# Mutating a helical minibinder against a cytidine deaminase

The target was a cytidine deaminase from Candidatus Shapirobacteria, possibly a single domain of it, and the binder was a miniprotein of 71 residues.

Target sequence: MVDQKTFWLKKALKIALKSGCLRGKRGLVIVKNAKEIMKTFNLVMPINDACIKGGCLRDKLKLGLGKDPHVCRSIHAEARAVSEAAKKGISLEDGVAYITCAPCMNCAKLLYIAGIREVYFVDAHADETGTVLLNKMGVKCVRVEIKNDNPELRLRDITGQ

Starting binder sequence: QTYASVRRRLRRMAARLEERGHTELANMLRALLNDADDEDFDDDGDANDFWEFLADFDPDFFEELIRAAAQ

A model of the two together, with the target as the first chain:
Amino acid sequence: MVDQKTFWLKKALKIALKSGCLRGKRGLVIVKNAKEIMKTFNLVMPINDACIKGGCLRDKLKLGLGKDPHVCRSIHAEARAVSEAAKKGISLEDGVAYITCAPCMNCAKLLYIAGIREVYFVDAHADETGTVLLNKMGVKCVRVEIKNDNPELRLRDITGQ
Amino acid sequence: QTYASVRRRLRRMAARLEERGHTELANMLRALLNDADDEDFDDDGDANDFWEFLADFDPDFFEELIRAAAQ
Repeated sequence: MVDQKTFWLKKALKIALKSGCLRGKRGLVIVKNAKEIMKTFNLVMPINDACIKGGCLRDKLKLGLGKDPHVCRSIHAEARAVSEAAKKGISLEDGVAYITCAPCMNCAKLLYIAGIREVYFVDAHADETGTVLLNKMGVKCVRVEIKNDNPELRLRDITGQ
Repeated sequence: QTYASVRRRLRRMAARLEERGHTELANMLRALLNDADDEDFDDDGDANDFWEFLADFDPDFFEELIRAAAQ
């Protein structure tokens, strides 16, 4: 039997590849009642290729991972999912989120308030406070080890790309 | 085989899987078919690229799908 967590996380990894972000491609799938109800990637604004053309703003300002998150052209996959759910009139209540990277504190708050009940992720976040918050609030938020022999499905942290 | 015919057959397979109690597999297949709709497959074109799209994602899922559909 195919492991559902692995299936949905592999899908989130594949979705992340659509992101134009140079520092880190992030993907997300939300499942409710065994159905996929949302899929997003961190979207570079105003156009997905703006960082490709103009360079990463965070790199130009030499900002580290997780520092000054407001200095970025992209909206996080989690925040995008909550915003798109509102636009589409879709409830995320009781949803399960499969995310390529653990949510930061701000995204953890959004997911909790939106009613997400479980979070599974592949890559740990340098700042663990979002994961800690979710688990303290009764939202399971755990890392899943993924067997992945296709390098194009790997999430890449920006370390000079 | 054309992309449109294979896609239609897989949609029918998902419905049969759900009727037989394999709801999670059915919804997983539907999720992949929905992703394929976002690609530029030609309805009248050969389905080989579409099969590669599905097989490259997760071969273990594809095997389980076939096994469940054969029951």

The site centered on a target helix bearing Q4, the aromatic pair F7 and W8, and the lysines K10, K11, K14 and K18. Beside it lay the loop residues M1, V2 and A34 and the strand residues K35, E36 and K39. The binder faced this surface with helices 2, 3 and 4.

Nothing was measured in the laboratory: the structures were predicted, and each effect was judged from the computed interface. Each design was made from the best one so far, called the baseline, and compared with it.

## E24D, F53W and F57H

Together, E24D, F53W and F57H seemed to hurt predicted binding. The binder's F57 had rested against target F7, K10 and K11, whereas histidine kept only K10, with an added backbone hydrogen bond. D24 still hydrogen-bonded to target Q4, and W53 made fuller contact with target K14. Elsewhere, salt bridges to target K10 and K39 disappeared, as did a hydrogen bond to A34. Lost aromatic packing was a plausible cause, but the mutations could not be separated, and none was kept.

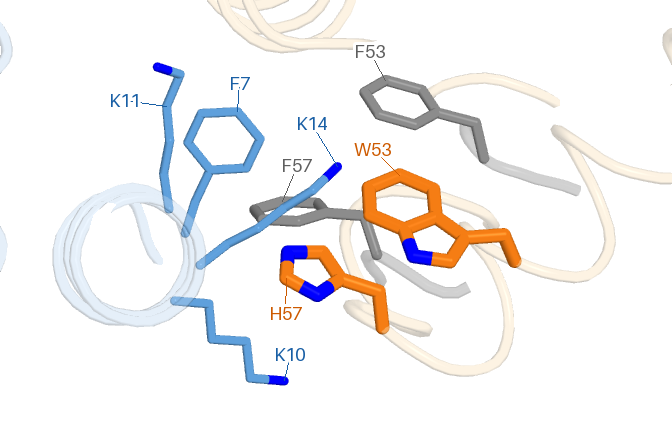
F57H and F53W near target F7, K10, K11 and K14, with old side chains in gray, new ones in orange and target residues in blue. These views use one predicted model apiece and draw its polar contacts as dashes; some don't hold up in repeat predictions, and the text doesn't count them.

## N34Q and D60W

The N34Q and D60W design, built from the starting sequence, was predicted to be the weaker binder. Position 34 only grazed target K39 with either amide. In helix 4, D60 had no lasting partner, and tryptophan merely brushed target V2. These marginal contacts did not explain the decline, and the pair was dropped.

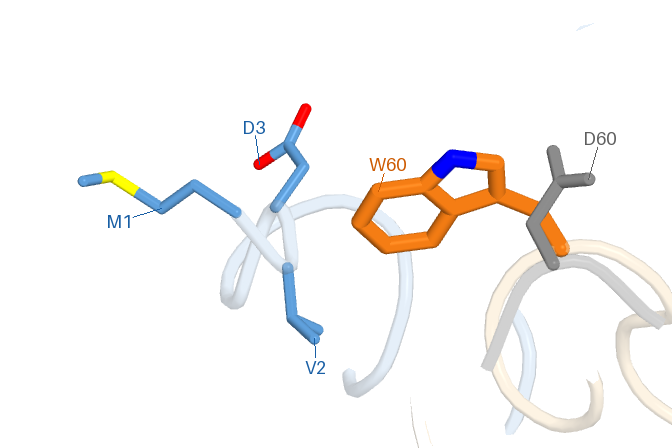
D60W beside target M1, V2 and D3.

## L32H

Per the model, binding after L32H fell far below the baseline. The leucine, in helix 2, had lain against target F7, and with histidine the binder could no longer be placed reliably. A polar ring probably made a poor partner for the greasy face of a phenylalanine. Leucine was retained.

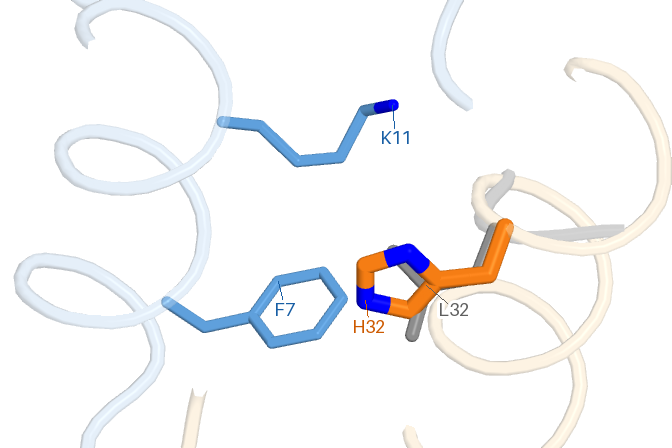
L32H with target F7 and K11.

## E52Q

E52Q was predicted to leave the binder better able to bind the target. Neither side chain at this helix 3 position touched the target consistently, but the binder's M28 gained contact with target V2, and its F53 with target K14. Removing a charge from an acidic stretch may have let the helices settle differently. This design became the baseline.

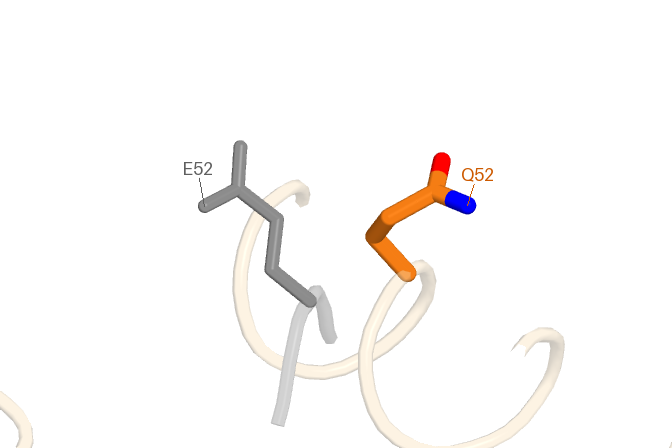
E52Q, with no target residue near enough to be drawn.

## N27G and M28R

The combination of N27G and M28R seemed to hurt predicted binding severely, leaving no dependable model of the complex. The binder's N27 had hydrogen-bonded to the backbone of target A34, while M28 had nestled among target V2, Q4, F7 and W8. Glycine removed the bonding side chain, and arginine brought a charge to a largely nonpolar patch. Either could have been responsible, and both were discarded.

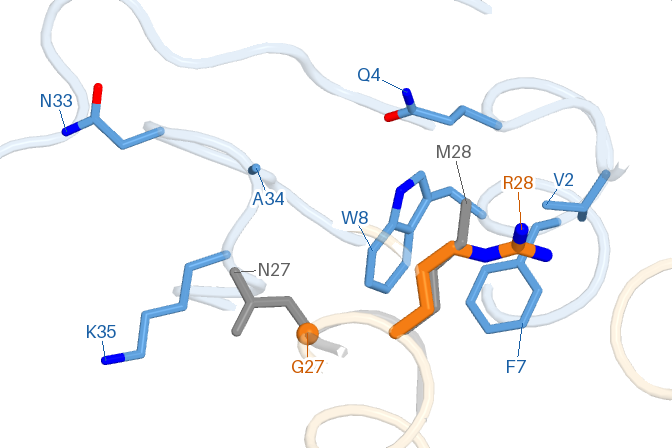
M28R and N27G, laid onto the baseline's pose, with target V2, Q4, F7, W8, A34 and K35.

## I66Y

Built from the E52Q baseline, the I66Y design was the weaker binder in the prediction and was set aside. Neither residue at this helix 4 position made steady contact with the target, so the interface offered no explanation. The larger, more polar ring may have disturbed the binder's own packing.

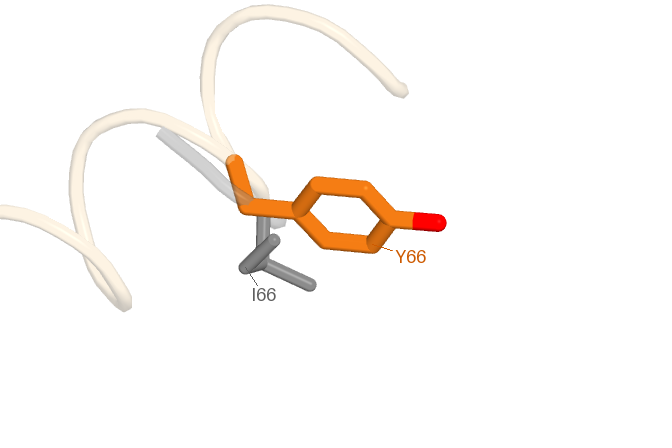
I66Y, with no target residue within drawing distance.

## L32P

Modelled binding dropped sharply after L32P, and the binder's position became uncertain. Proline took away the leucine that had met target F7. Because it lacks a backbone amide hydrogen, it probably also distorted helix 2, which carried much of the interface. The baseline stood.

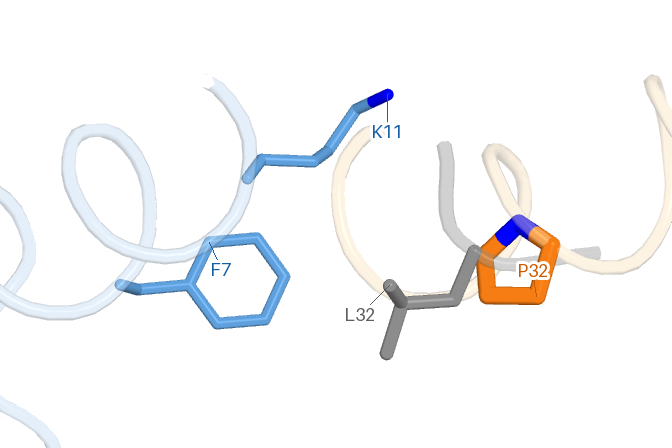
L32P, superimposed on the baseline's pose, near target F7 and K11.

## N27G, A31S and D49E

N27G, A31S and D49E were computed to leave the binder less able to bind. The binder's A31 had fitted against target W8, K11 and E36, and serine kept W8 while hydrogen-bonding to the other two. G27, however, lost the bond to the backbone of target A34, and position 49 stayed clear of the target. The binder also lost the E24 hydrogen bond to target Q4 and the F53 contact with target K14. The new polar contacts apparently did not repay these losses, and the set was dropped.

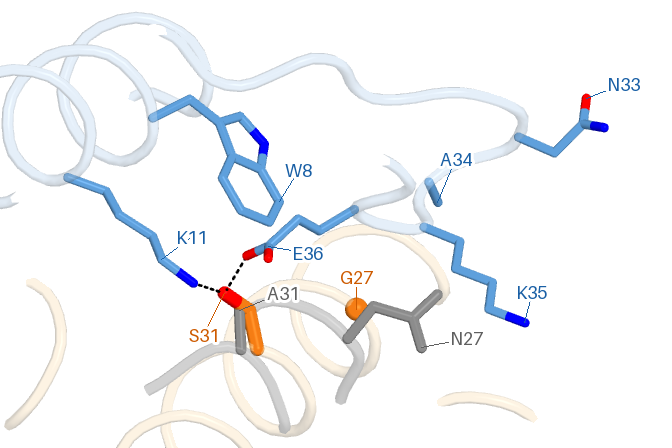
A31S and N27G among target W8, K11, A34, K35 and E36.

## A55V

A55V seemed to do nothing to predicted binding. Neither alanine nor valine at this helix 3 position engaged the target, and the extra bulk appeared to be tolerated. The baseline was left as it was.

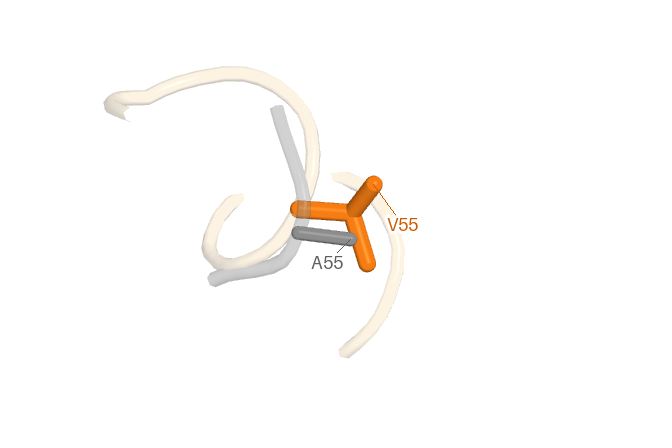
A55V, with no target residue close enough to appear.

## F53Q, F61Q and E64Y

The design carrying F53Q, F61Q and E64Y was predicted to be a much weaker binder, with no trustworthy placement on the target. In the baseline, F53 had leaned on target K14, F61 had covered target V2 and F7, and E64 had touched target M1 and hydrogen-bonded to the V2 backbone. Trading two aromatic rings for amides probably cost nonpolar packing, although no single mutation could be blamed. All were rejected.

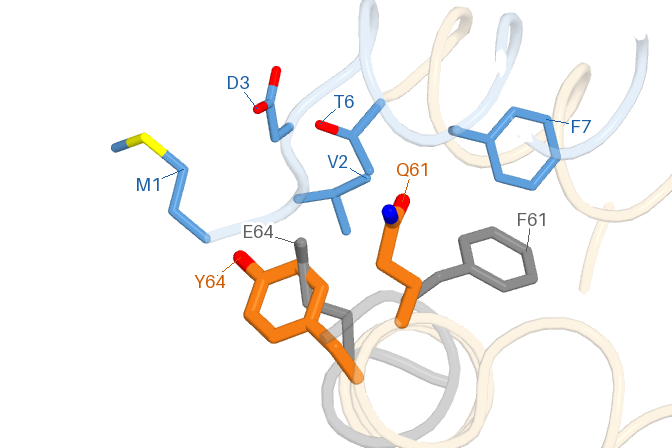
F61Q and E64Y beside target M1, V2, D3, T6 and F7.

## M28H and D58S

According to the model, binding after M28H and D58S moved steeply downward, and no reliable complex emerged. Histidine replaced the flexible methionine that had fitted against target V2, Q4, F7 and W8. Serine removed the loop charge that had paired with target K10. As with M28R, a polar residue at binder position 28 accompanied a large loss, but again a second mutation clouded the cause. Neither was kept.

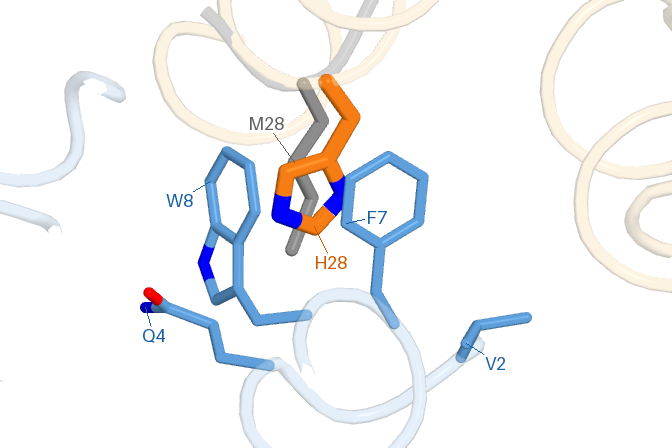
M28H with target V2, Q4, F7 and W8.

## E24H, A55V and E63R

E24H, A55V and E63R were predicted to leave the binder better able to bind the target. H24 preserved the glutamate's hydrogen bond and packing with target Q4 and also reached target A34, although the binder's M28 lost touch with target V2. V55 and R63 had no regular target partners. The histidine ring offered the most visible explanation, and A55V alone had been neutral, but the gain belonged to the set. All three joined E52Q in the baseline.

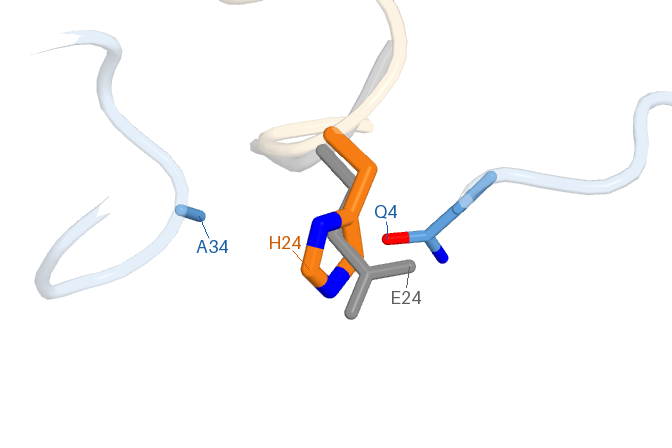
E24H near target Q4 and A34, with the old binder laid onto the new pose.

## H24L and F57M

H24L with F57M seemed to do great harm to predicted binding. L24 still touched target Q4 but could not hydrogen-bond to it. M57 held target K11 and K14 while losing F7 and K10. The binder shifted, making new contacts with target I158 and Q161 and giving up both the salt bridge from its E39 to target K14 and the hydrogen bond from its E64 to target V2. The shift suggested that an anchor had been removed, and the pair was discarded.

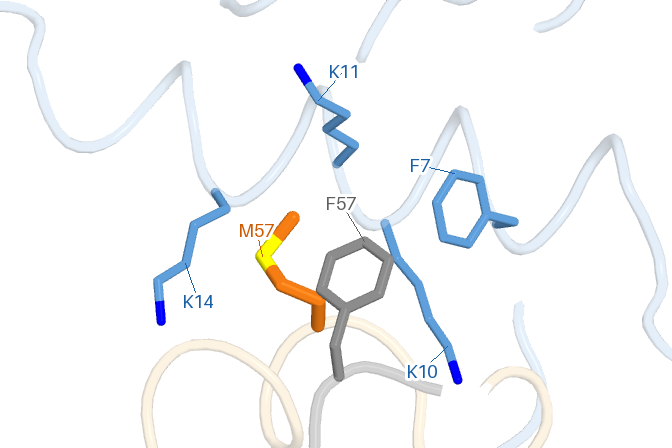
F57M against target F7, K10, K11 and K14.

## L32S and F53L

Made from the same baseline, the L32S and F53L design was computed to be by far the weaker binder and was not kept. S32 only skimmed target F7, L53 scarcely reached target K14, and the binder's E39 lost its salt bridge to that lysine. Both replacements were smaller and presumably left the surface poorly filled. The result agreed with the earlier mutations of L32, though F53L may have contributed.

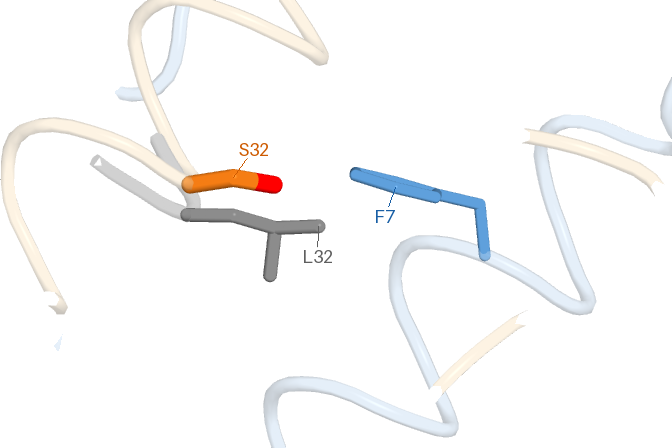
L32S next to target F7.

## F57Q

Per the model, binding after F57Q sank far below the baseline. The phenylalanine had spanned target F7, K10, K11 and K14, whereas glutamine made only glancing contact with K14. The binder shifted and lost further contacts with target K11 and K14, which a new salt bridge from its D60 to target K10 did not offset. This single mutation isolated the importance of F57, whose ring probably suited both the target's aromatic ring and the hydrocarbon stems of its lysines. Phenylalanine stayed.

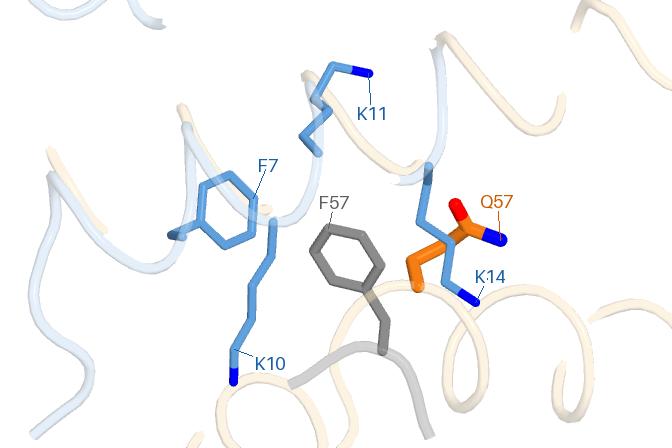
F57Q among target F7, K10, K11 and K14.

## H24E and Q52R

H24E and Q52R were predicted to leave the binder less able to bind. The restored glutamate touched target Q4 but lacked the histidine's hydrogen bond and its contact with target A34. R52, like Q52, had no steady partner. The binder's M28 regained target V2, but its E39 and E64 lost their polar links to target K14 and V2. The result was consistent with a benefit from H24 without isolating it, and the baseline was unchanged.

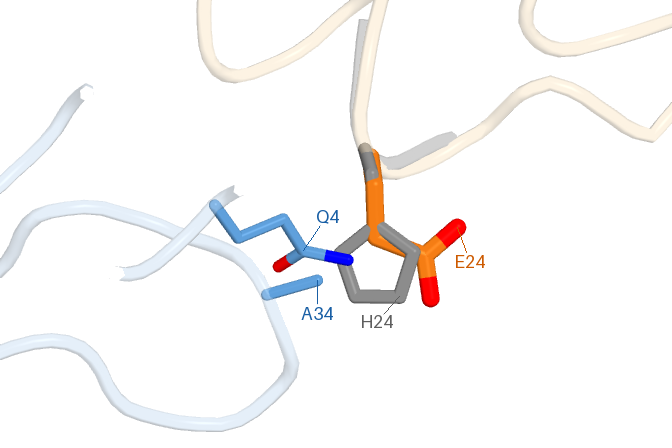
H24E beside target Q4 and A34.

## D38E and W51L

D38E with W51L seemed to help predicted binding. In helix 2, D38 had formed a salt bridge with target K39 alone, while glutamate, one methylene longer, reached both K18 and K39. The binder's neighboring E39 lost its bridge to target K14, and position 51 made no lasting target contact before or after. The longer reach was a likely cause, although W51L may have acted through the fold. Both mutations entered the baseline.

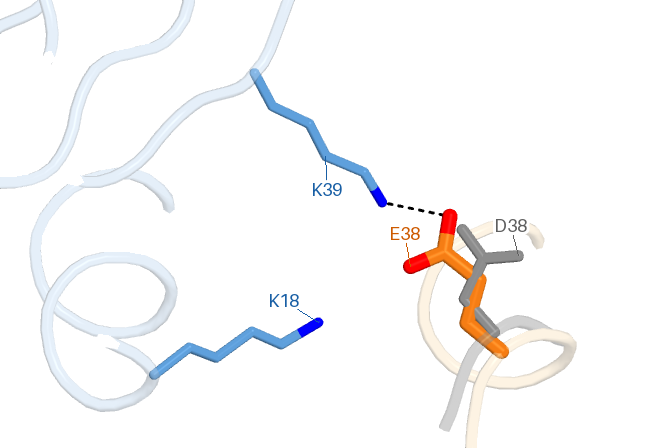
D38E with target K18 and K39.

## E38R

The E38R design, built from this new baseline, was modelled as the weaker binder. The salt bridges to target K18 and K39 vanished, and arginine found no other stable contact. The lysines presumably repelled its positive charge, so glutamate was retained.

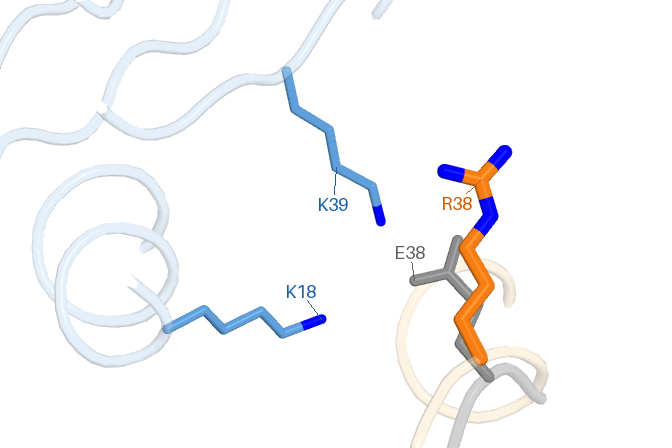
E38R with target K18 and K39.

## F61L

Computed binding moved downward after F61L, and the mutation was not kept. Leucine touched the same target residues as phenylalanine, V2 and F7, and the binder's M28 even regained target V2. The contacts alone therefore did not explain the loss, although the broader aromatic ring may have fitted the patch more closely.

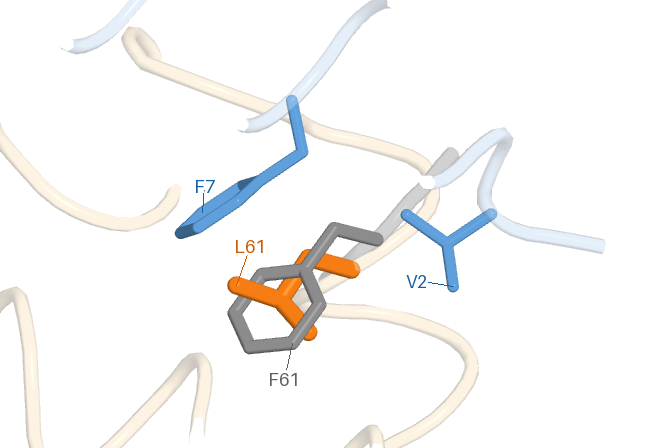
F61L against target V2 and F7.

## The resulting binder

The best design was the one obtained with D38E and W51L. It carried E24H, D38E, W51L, E52Q, A55V and E63R, and it was predicted to bind far better than the starting design, with a confidently modelled interface.

Final binder sequence: QTYASVRRRLRRMAARLEERGHTHLANMLRALLNDADEEDFDDDGDANDFLQFLVDFDPDFFRELIRAAAQ

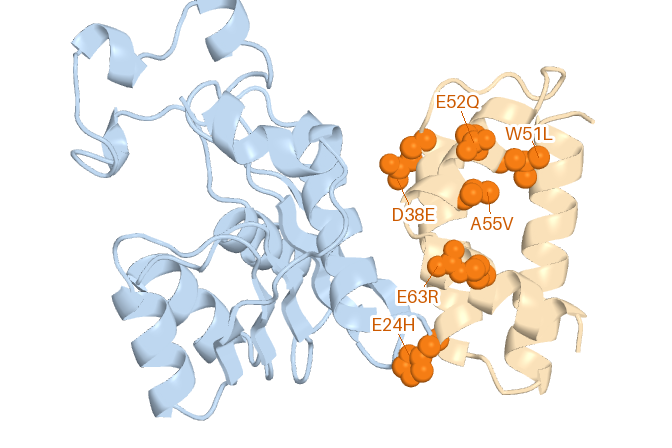
The whole final complex, with the target in pale blue, the binder in pale orange and side chains that differ from the start as orange spheres.

## What this target wanted from a binder

The predictions favored a nonpolar cluster around target F7, supplied by the binder's M28, L32, F57 and F61. Single mutations supported leucine at 32 and phenylalanine at 57 and 61. The case for M28, for the small A31 against target W8 and for F53 against target K14 rested on contacts and combined mutations.

Around this core, the predictions favored acidic binder residues facing the target's lysines: D35 with K11 and K39, E38 with K18 and K39, and D58 with K10. At the rim, the binder's H24 hydrogen-bonded to target Q4, and its N27 and E64 to the target backbone at A34 and V2, though none of the three was tested alone.

The predictions disfavored polar or smaller side chains in the core, proline at binder position 32, and a positive charge at 38. New polar contacts did not rescue designs that had lost core packing, and positions away from the target were not automatically free to vary, since E52Q raised predicted binding and I66Y lowered it.